# Swapping residues in a nanobody against a nucleotidyltransferase domain

The target is a bacterial polymerase beta nucleotidyltransferase domain-containing protein.

Target sequence: MERIYEEIAKIGRRNRVQKIVLFGSRARNTNHEKSDIDIAVYGCDDFEQFQHEVEEQTWTLLQYDIIDMEQDGISEELKQEIKKDGVILYEKI

Starting nanobody, numbered sequentially along the chain: QVQLQESGGGLVQPGGSLRLSCAASGSIAGFKFMGWYRQPPGKQREWVATINRADLTMYADSVKGRFAISRDNAKNTVYLQMNDLKPEDTAVYYCNAAVHDDESWGQGTQVTVSS

This is the structural model for those sequences.
């Protein structure tokens, strides 16, 4: 898994995003082997391109749940979950 | 279900080259990974090379620099160019296609490298 997180971080840097945070069961260490990879991205200008690169270029058959945190209507529940359990995969210096 | 059929195997002398083809019965554009595996005589099947949808490639250490995987989505075909063949490369070569929880295998093509 650490290798996949490094691949995601490289894609984030290449796409000039501000931050990428792992959330959900993998961030809580309550996941099983086939659990989705849940990530939230901040400051992403071209979300479709970022999502495409993550899904196409990473070396995993696991499915992604990728949330654009710049969109309207992000639930308070999700924000609280990320604040409580989130693991930073990438943050722009 | 997509069916995969390998071709291009045969008998070749050490140092020679072969190009394997894997023709799919349908579109390969949806598979995240396409790859080649091989089963040497009396041994377990082993991974050789993989290509992803972004055309990034990975190779087993034993074949790096000698083998090249590629694909042509328009022809629904994956290739393995094998150069500088060695007796140790003798095996049945299998094509594989994979996407989340779905996997297809070819029937295999024999490659024999012998004097």
């Amino acid at each position: 898994m650490e290798r996949i997180y490094e691949e995601i971080a490289k894609i984030g840097r290449r796409n000039r995003v501000q931050k990428i945070v792992l959330f959900g069961s993998r961030a809580r260490n309550t996941n099983h082997e086939k659990s989705d990879i849940d990530i939230a991205v901040y400051g992403c200008d071209d979300f479709e391109q970022f999502q495409h690169e993550v899904e196409e270029q990473t070396w995993t058959l696991l499915q992604y749940d990728i949330i654009d945190m710049e969109q309207d209507g992000i639930s308070e529940e999700l924000k609280q979950e990320i604040k409580k359990d989130g693991v930073i995969l990438y943050e722009k210096i | 279900q997509v069916q995969l059929q390998e071709s291009g195997g045969g008998l070749v002398q050490p140092g020679g080259s072969l190009r394997l083809s894997c023709a799919a019965s349908g579109s390969i554009a949806g598979f995240k990974f396409m790859g080649w595996y091989r089963q040497p005589p009396g041994k377990q099947r082993e991974w050789v090379a993989t290509i992803n949808r972004a055309d990034l490639t990975m190779y087993a250490d034993s074949v790096k620099g000698r083998f090249a995987i590629s694909r042509d989505n328009a022809k629904n075909t994956v290739y393995l160019q094998m150069n500088d063949l060695k007796p140790e490369d003798t095996a049945v070569y299998y094509c594989n296609a994979a996407v989340h929880d779905d996997e297809s295998w070819g029937q295999g093509t024999q490659v024999t490298v012998s004097s």

All structures and outcomes here come from computer prediction, and none has been measured in an experiment.

## Trial 1

What happens when the starting nanobody receives F33M in CDR1 and M58K in CDR2?

Result: The pair is expected to reduce affinity, so the starting sequence remains the working design. Met33 lies against the target's Trp59, Thr60 and Leu61, just as Phe33 does. Lys58 takes over from Met58 against Trp59, bringing a positive charge. With the contact partners unchanged, the cause of the decline is unclear.

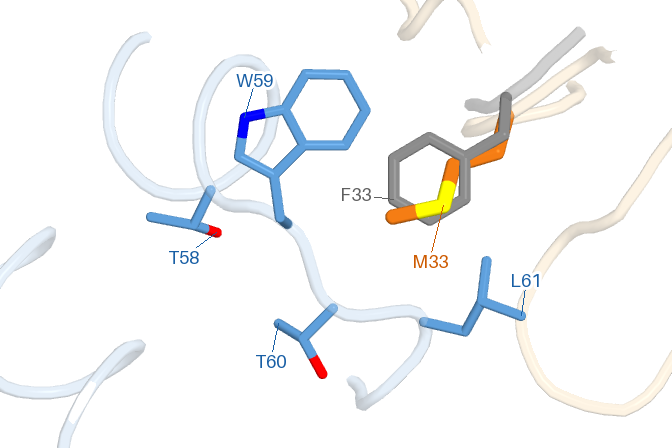
F33M beside the target's Thr58, Trp59, Thr60 and Leu61, with the old side chain gray, the new one orange and target residues blue. The close-ups each come from a single predicted structure, whose polar contacts are dashed; a bond that most other predictions lack is treated as absent in the text.

## Trial 2

How does F33I fare together with L56Y in CDR2?

Result: Predicted affinity is about the same, and neither swap is kept. The smaller Ile33 still meets the target's Trp59 and Leu61 but misses Thr60, and the binder's Lys32 loses its hydrogen bond to the target's Thr58 backbone. Meanwhile Tyr56 keeps leucine's contacts with the target's Gln57 and Trp59 and adds a hydrogen bond to Gln57, whose backbone also bonds to the binder's Asn52. Gains and losses may cancel.

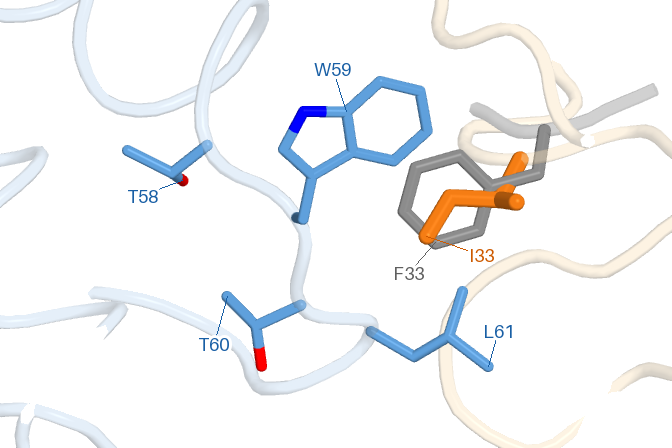
F33I with the target's Thr58, Trp59, Thr60 and Leu61.

## Trial 3

What do R53A and M58W do in CDR2?

Result: The predicted effect is strongly negative, and both are dropped. The variant cannot be placed reliably on the target, so its contacts are unknown. Alanine cannot form the salt bridge that Arg53 makes with the target's Glu56, and a bulky tryptophan might crowd the target's Trp59. Either could be responsible.

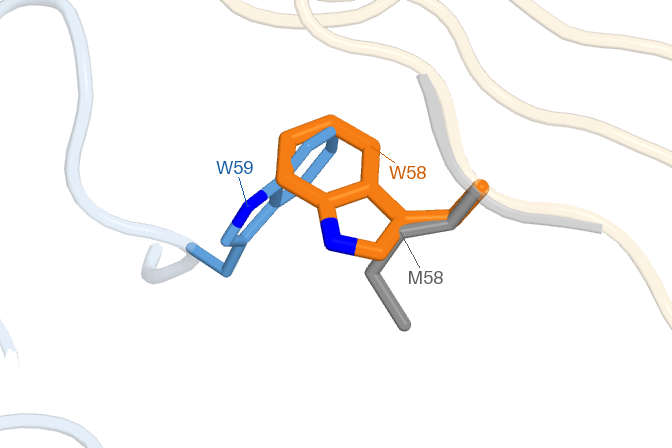
M58W near the target's Trp59, with the variant laid onto the earlier design's pose.

## Trial 4

What follows from combining F33Y with T50V in CDR2?

Result: These swaps are expected to reduce affinity sharply and are discarded. No dependable binding arrangement emerges. In the working design, Phe33 and Thr50 both touch the target's Trp59. Tyrosine adds a hydroxyl to this patch while valine removes one, so the region may be sensitive to where polar groups sit.

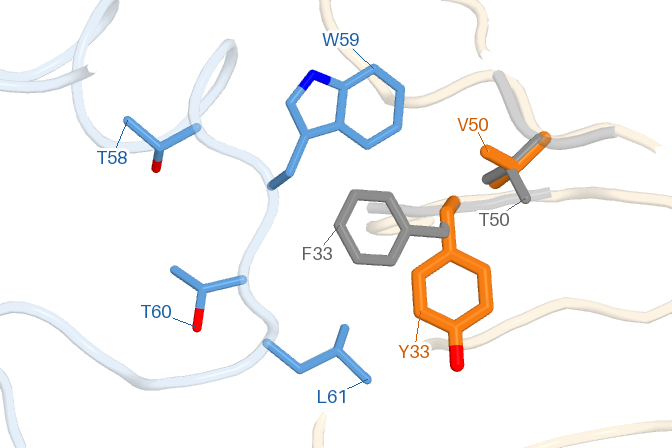
F33Y and T50V, laid onto the earlier design's pose, near the target's Thr58, Trp59, Thr60 and Leu61.

## Trial 5

What does F33M do alone?

Result: The predicted effect is neutral, and Phe33 stays. Methionine reaches the same target residues, Trp59, Thr60 and Leu61, suggesting that a flexible nonpolar chain can stand in for the ring. The decline in trial 1 therefore seems to come from M58K in that setting, or from the combination.

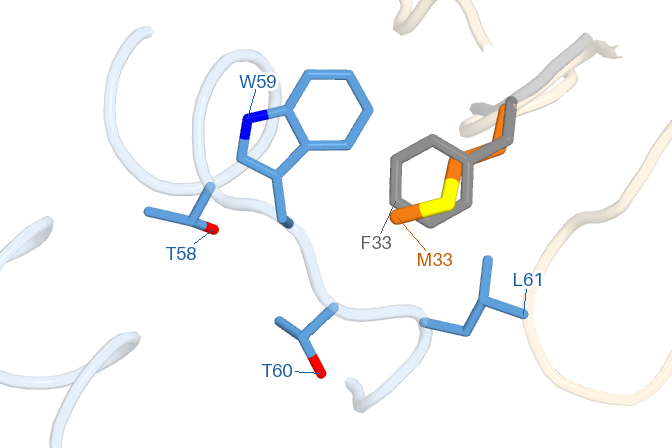
F33M beside the target's Thr58, Trp59, Thr60 and Leu61.

## Trial 6

How does the design respond to M58P with V99S in CDR3?

Result: Little change in affinity is expected, so the working design stands. Pro58 maintains the contact with the target's Trp59, and Ser99, like valine, only grazes the target's Leu61. The binder's Asn52 gains a hydrogen bond to the target's Glu56 backbone. In CDR3, His100 loses its hydrogen bond to the Leu61 backbone, and Asp101 its salt bridge to the target's Lys34.

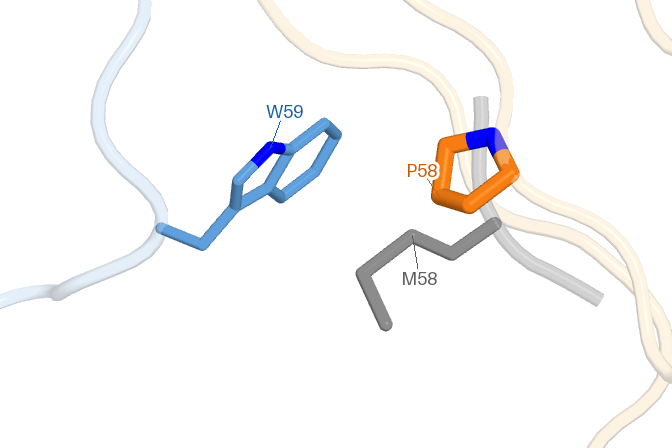
M58P next to the target's Trp59.

## Trial 7

What is the effect of the neighboring CDR2 swaps N52T and R53N?

Result: A large reduction in affinity is predicted, and neither is adopted. The model cannot settle how this variant binds. Asn53 lacks the charge and reach that let arginine pair with the target's Glu56. Thr52 also puts a branch close to the backbone, where Asn52 rests against the target's Trp59. Their separate effects are unknown.

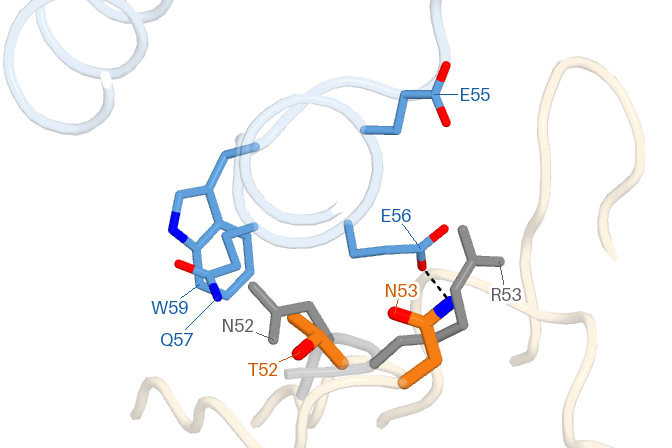
N52T and R53N with the target's Glu55, Glu56, Gln57 and Trp59.

## Trial 8

What happens when V99S is paired with M34S in CDR1?

Result: The pair is expected to enhance affinity, and both swaps enter the working design. The contacts do not explain why. Neither Met34 nor Ser34 touches the target consistently, and binder position 99 still only brushes the target's Leu61. The binder even loses Ala98's contact with Leu61, His100's hydrogen bond to that residue's backbone, and Asp101's salt bridge to the target's Lys34. An indirect effect on loop shape is possible.

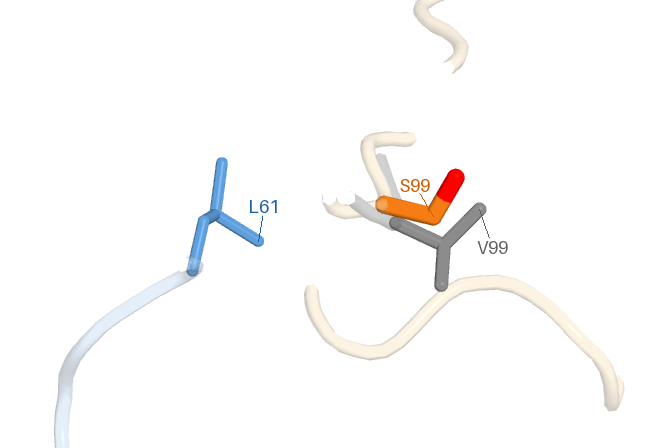
V99S near the target's Leu61.

## Trial 9

What do R53H and T57S do to the updated CDR2?

Result: The predicted effect is negative and large, so both are set aside. His53 touches and hydrogen-bonds to the target's Glu56, but arginine's salt bridge is gone. Ser57, like threonine, has only a glancing contact with the target's Trp59, and the binder's Leu56 loses touch with that ring. Histidine is shorter and mostly uncharged, which may make it a poor substitute, though T57S could contribute.

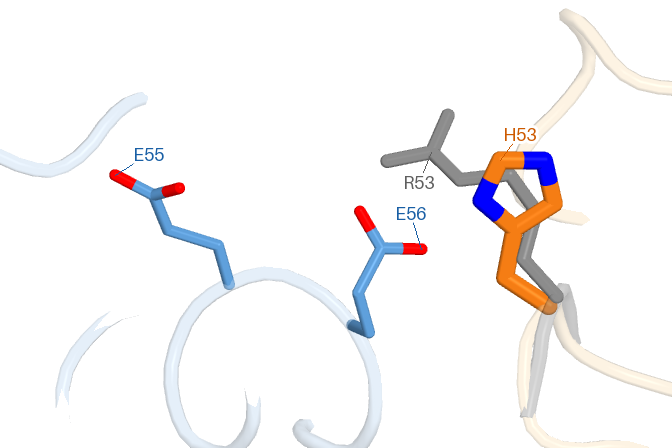
R53H with the target's Glu55 and Glu56.

## Trial 10

How do K32H and F33W fare together in CDR1?

Result: They are expected to reduce affinity greatly and are not retained. Lys32 hydrogen-bonds to the target's backbone at Glu55, Thr58 and Thr60, whereas His32 keeps only the contact with Leu61. Trp33 meets the same target residues as phenylalanine, and the binder's Arg53 gains a hydrogen bond to the Glu55 backbone. Losing lysine's long reach to backbone oxygens is the likeliest cause, although tryptophan's bulk may also matter.

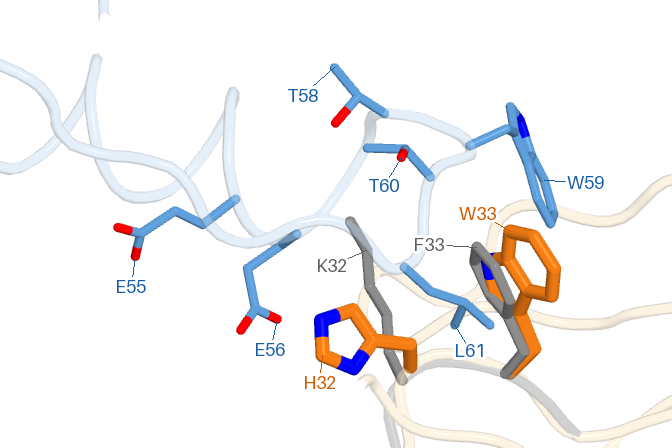
K32H and F33W among the target's Glu55, Glu56, Thr58, Trp59, Thr60 and Leu61.

## Trial 11

What comes of F33V combined with L56T?

Result: Predicted affinity falls steeply, leaving the working design unchanged. The variant has no trustworthy placement on the target. Both swaps shorten nonpolar side chains: Phe33 covers the target's Trp59, Thr60 and Leu61, and Leu56 leans on its Gln57 and Trp59. Together they may leave too little surface against that tryptophan.

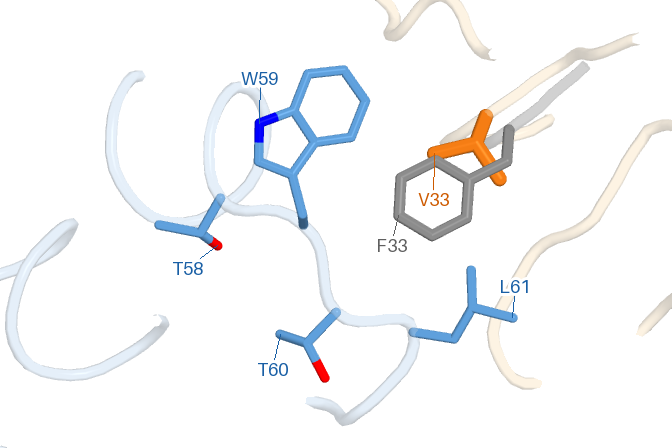
F33V with the target's Thr58, Trp59, Thr60 and Leu61.

## Trial 12

What does the single swap F33L do?

Result: Affinity is expected to stay roughly level, and phenylalanine is retained. Leu33 holds the target's Trp59 and Leu61 but not Thr60. The binder's Lys32 loses its hydrogen bond to the target's Thr58 backbone, while Ala98 regains contact with Leu61. As with methionine, a fairly large aliphatic side chain appears sufficient here.

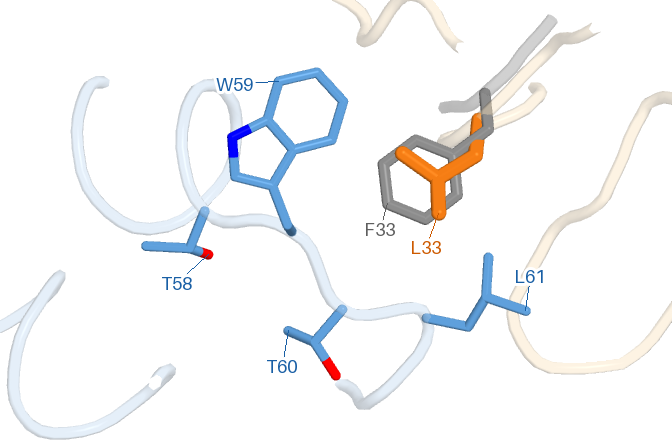
F33L beside the target's Thr58, Trp59, Thr60 and Leu61.

## Trial 13

What happens with I51F and N52I in CDR2?

Result: The predicted effect is heavily negative, and the pair is rejected. The modelled complex is too uncertain to show contacts. Ile51 hardly reaches the target's Trp59, so a ring there might instead disturb the nanobody's own packing. Ile52, like Thr52 earlier, branches near the backbone and may fit poorly where Asn52 meets Trp59.

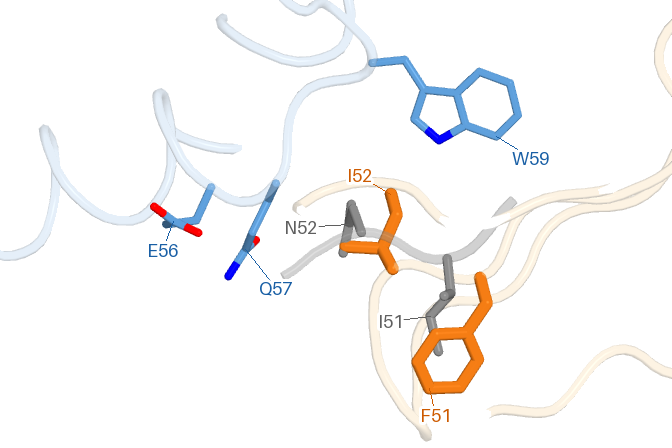
I51F and N52I near the target's Glu56, Gln57 and Trp59.

## Trial 14

How does the design respond to F33P?

Result: This swap is expected to reduce affinity severely and is dropped. No reliable bound position is found. Proline offers much less surface to the target's Trp59, Thr60 and Leu61. It also constrains the binder's backbone right beside Lys32, which could displace that residue's hydrogen bonds.

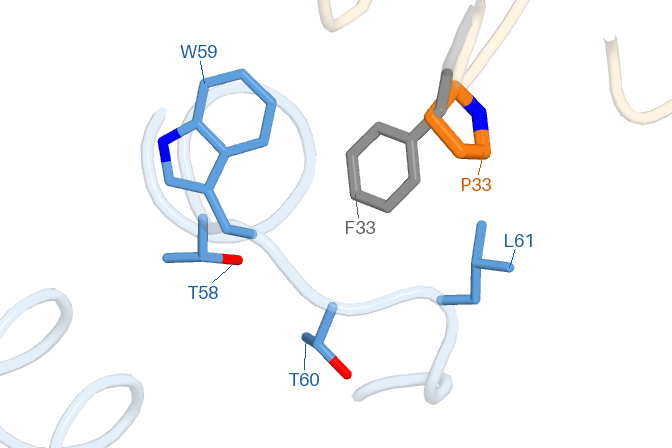
F33P, laid onto the earlier design's pose, by the target's Thr58, Trp59, Thr60 and Leu61.

## Trial 15

What is the effect of N52L by itself?

Result: The predicted effect is positive, and Leu52 joins the working design. It keeps asparagine's contact with the target's Trp59 and also reaches Gln57. Around it, the binder's Lys32 comes against the target's Glu56, Arg53 stops packing against Glu56 but keeps its salt bridge, and Ala54 leaves Gln57. Leucine resembles asparagine in shape, branching farther out than threonine or isoleucine, and its nonpolar tip probably suits the tryptophan ring better.

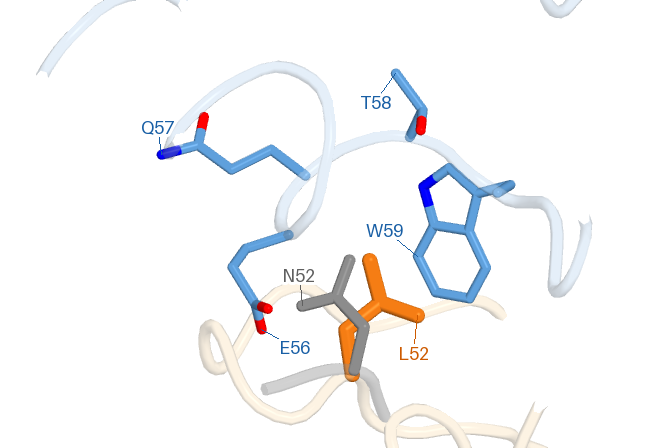
N52L with the target's Glu56, Gln57, Thr58 and Trp59.

## Trial 16

What follows from L52V together with L56F?

Result: A major loss of affinity is predicted, so both leucines stay. The variant's position on the target is unresolved. Val52 may be too short to cover the target's Gln57 and Trp59, and it again branches near the backbone. Phe56 adds bulk where leucine touches Gln57. The tolerance of Tyr56 in trial 2 points toward valine as the cause, but that was a different background.

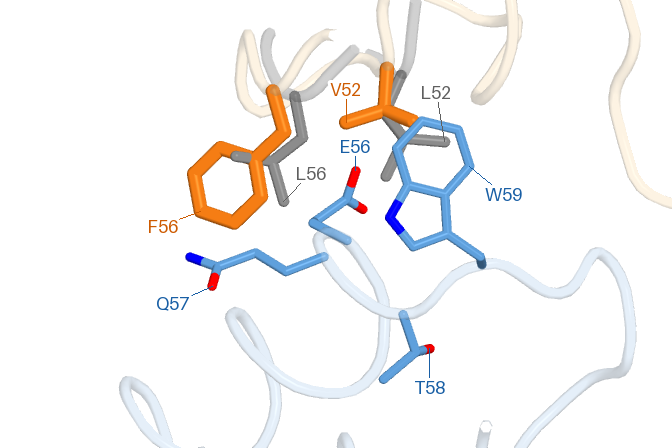
L52V and L56F near the target's Glu56, Gln57, Thr58 and Trp59.

## Trial 17

How do T50S and M58I fare in CDR2?

Result: They are expected to reduce affinity substantially, and neither is carried forward. Lacking threonine's methyl group, Ser50 makes only faint contact with the target's Trp59, while Ile58 still rests against it as methionine does. A gap beside the ring could explain the decline, though isoleucine's different shape cannot be excluded.

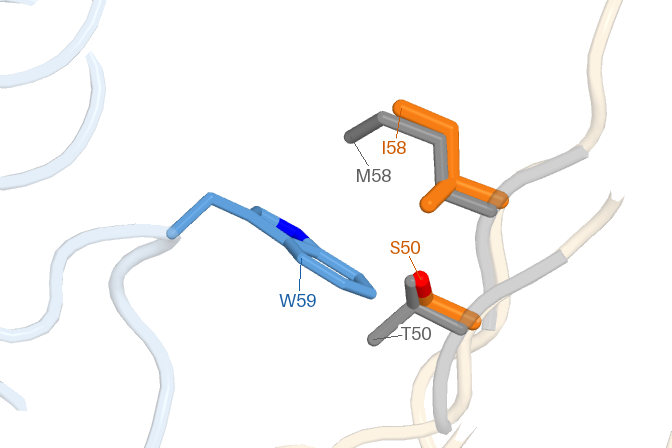
T50S and M58I around the target's Trp59.

## Trial 18

What happens when M58K is combined with G30S in CDR1?

Result: This combination is expected to enhance affinity and becomes the working design. Lys58 lies against the target's Trp59 as Met58 does, and neither Gly30 nor Ser30 makes lasting target contact, so the contacts leave the gain unexplained. Serine might stiffen CDR1, and lysine's charge can interact favorably with an aromatic ring. However, M58K was part of the unfavorable pair in trial 1, so any benefit from it probably depends on the surrounding sequence.

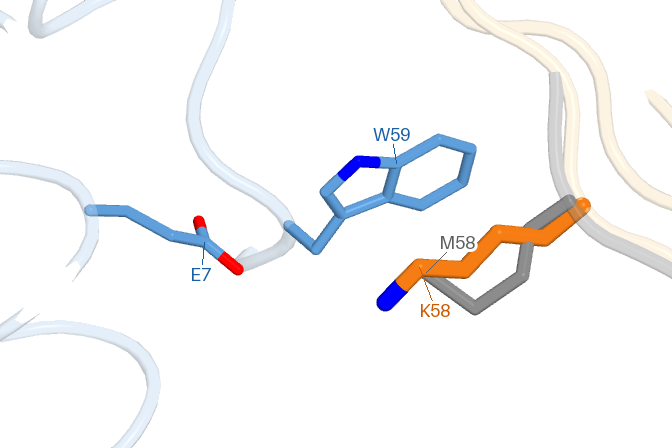
M58K with the target's Glu7 and Trp59.

## Trial 19

What does R53W do on its own?

Result: The predicted effect is strongly negative, and Arg53 stays. Trp53 touches the target's Glu56 but cannot form a salt bridge with it. This isolated swap supports what the alanine, asparagine and histidine variants suggested: the position seems to need a long, positively charged side chain.

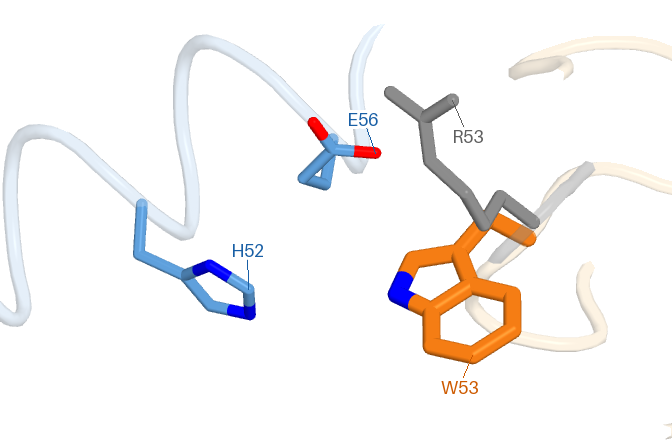
R53W near the target's His52 and Glu56.

## The final design

The best design overall comes from trial 18 and carries G30S, M34S, N52L, M58K and V99S. Its interface is modelled with confidence, and its predicted affinity is far above that of the starting nanobody.

Final sequence: QVQLQESGGGLVQPGGSLRLSCAASGSIASFKFSGWYRQPPGKQREWVATILRADLTKYADSVKGRFAISRDNAKNTVYLQMNDLKPEDTAVYYCNAASHDDESWGQGTQVTVSS

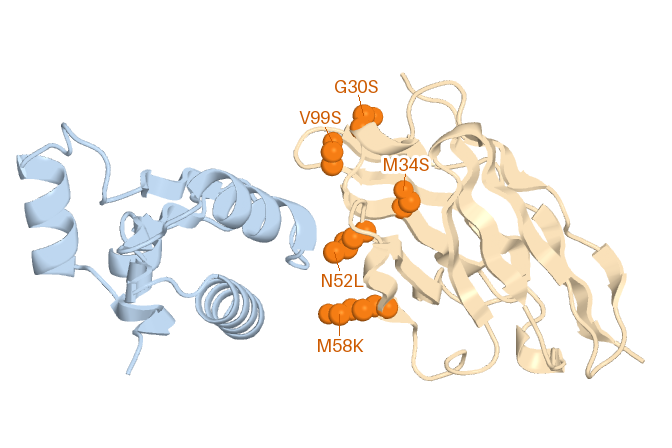
The final complex, with the target pale blue, the binder pale orange and the side chains that differ from the start as orange spheres.

## What this target wants from a binder

The predictions favor a binder that grips the target from the helical residues Glu55 to Gln57 through the following loop, centered on Trp59 and Leu61.

For polar contacts, they favor Arg53, paired with the target's Glu56, and Lys32, bonded to the target's backbone at Glu55, Thr58 and Thr60. Every variant replacing either fares much worse, though only arginine is changed alone.

Around the target's Trp59, they favor a sizeable nonpolar residue at binder position 33 (phenylalanine, methionine or leucine), threonine at 50 and leucine at 52, with Leu56 alongside. Lys58 suits the final design but is favored only together with Ser30. Likewise, Ser34 and Ser99 are favored as a pair, for unclear reasons. The binder's His100 rests on the target's Leu61, Leu62 and Gln63, while the original CDR3 hydrogen bond and salt bridge appear dispensable.

The predictions argue most directly against proline at binder position 33 and against losing the charge at 53. On the weaker evidence of paired swaps, they also disfavor valine, tyrosine or tryptophan at 33, serine or valine at 50, and side chains that branch near the backbone at 52.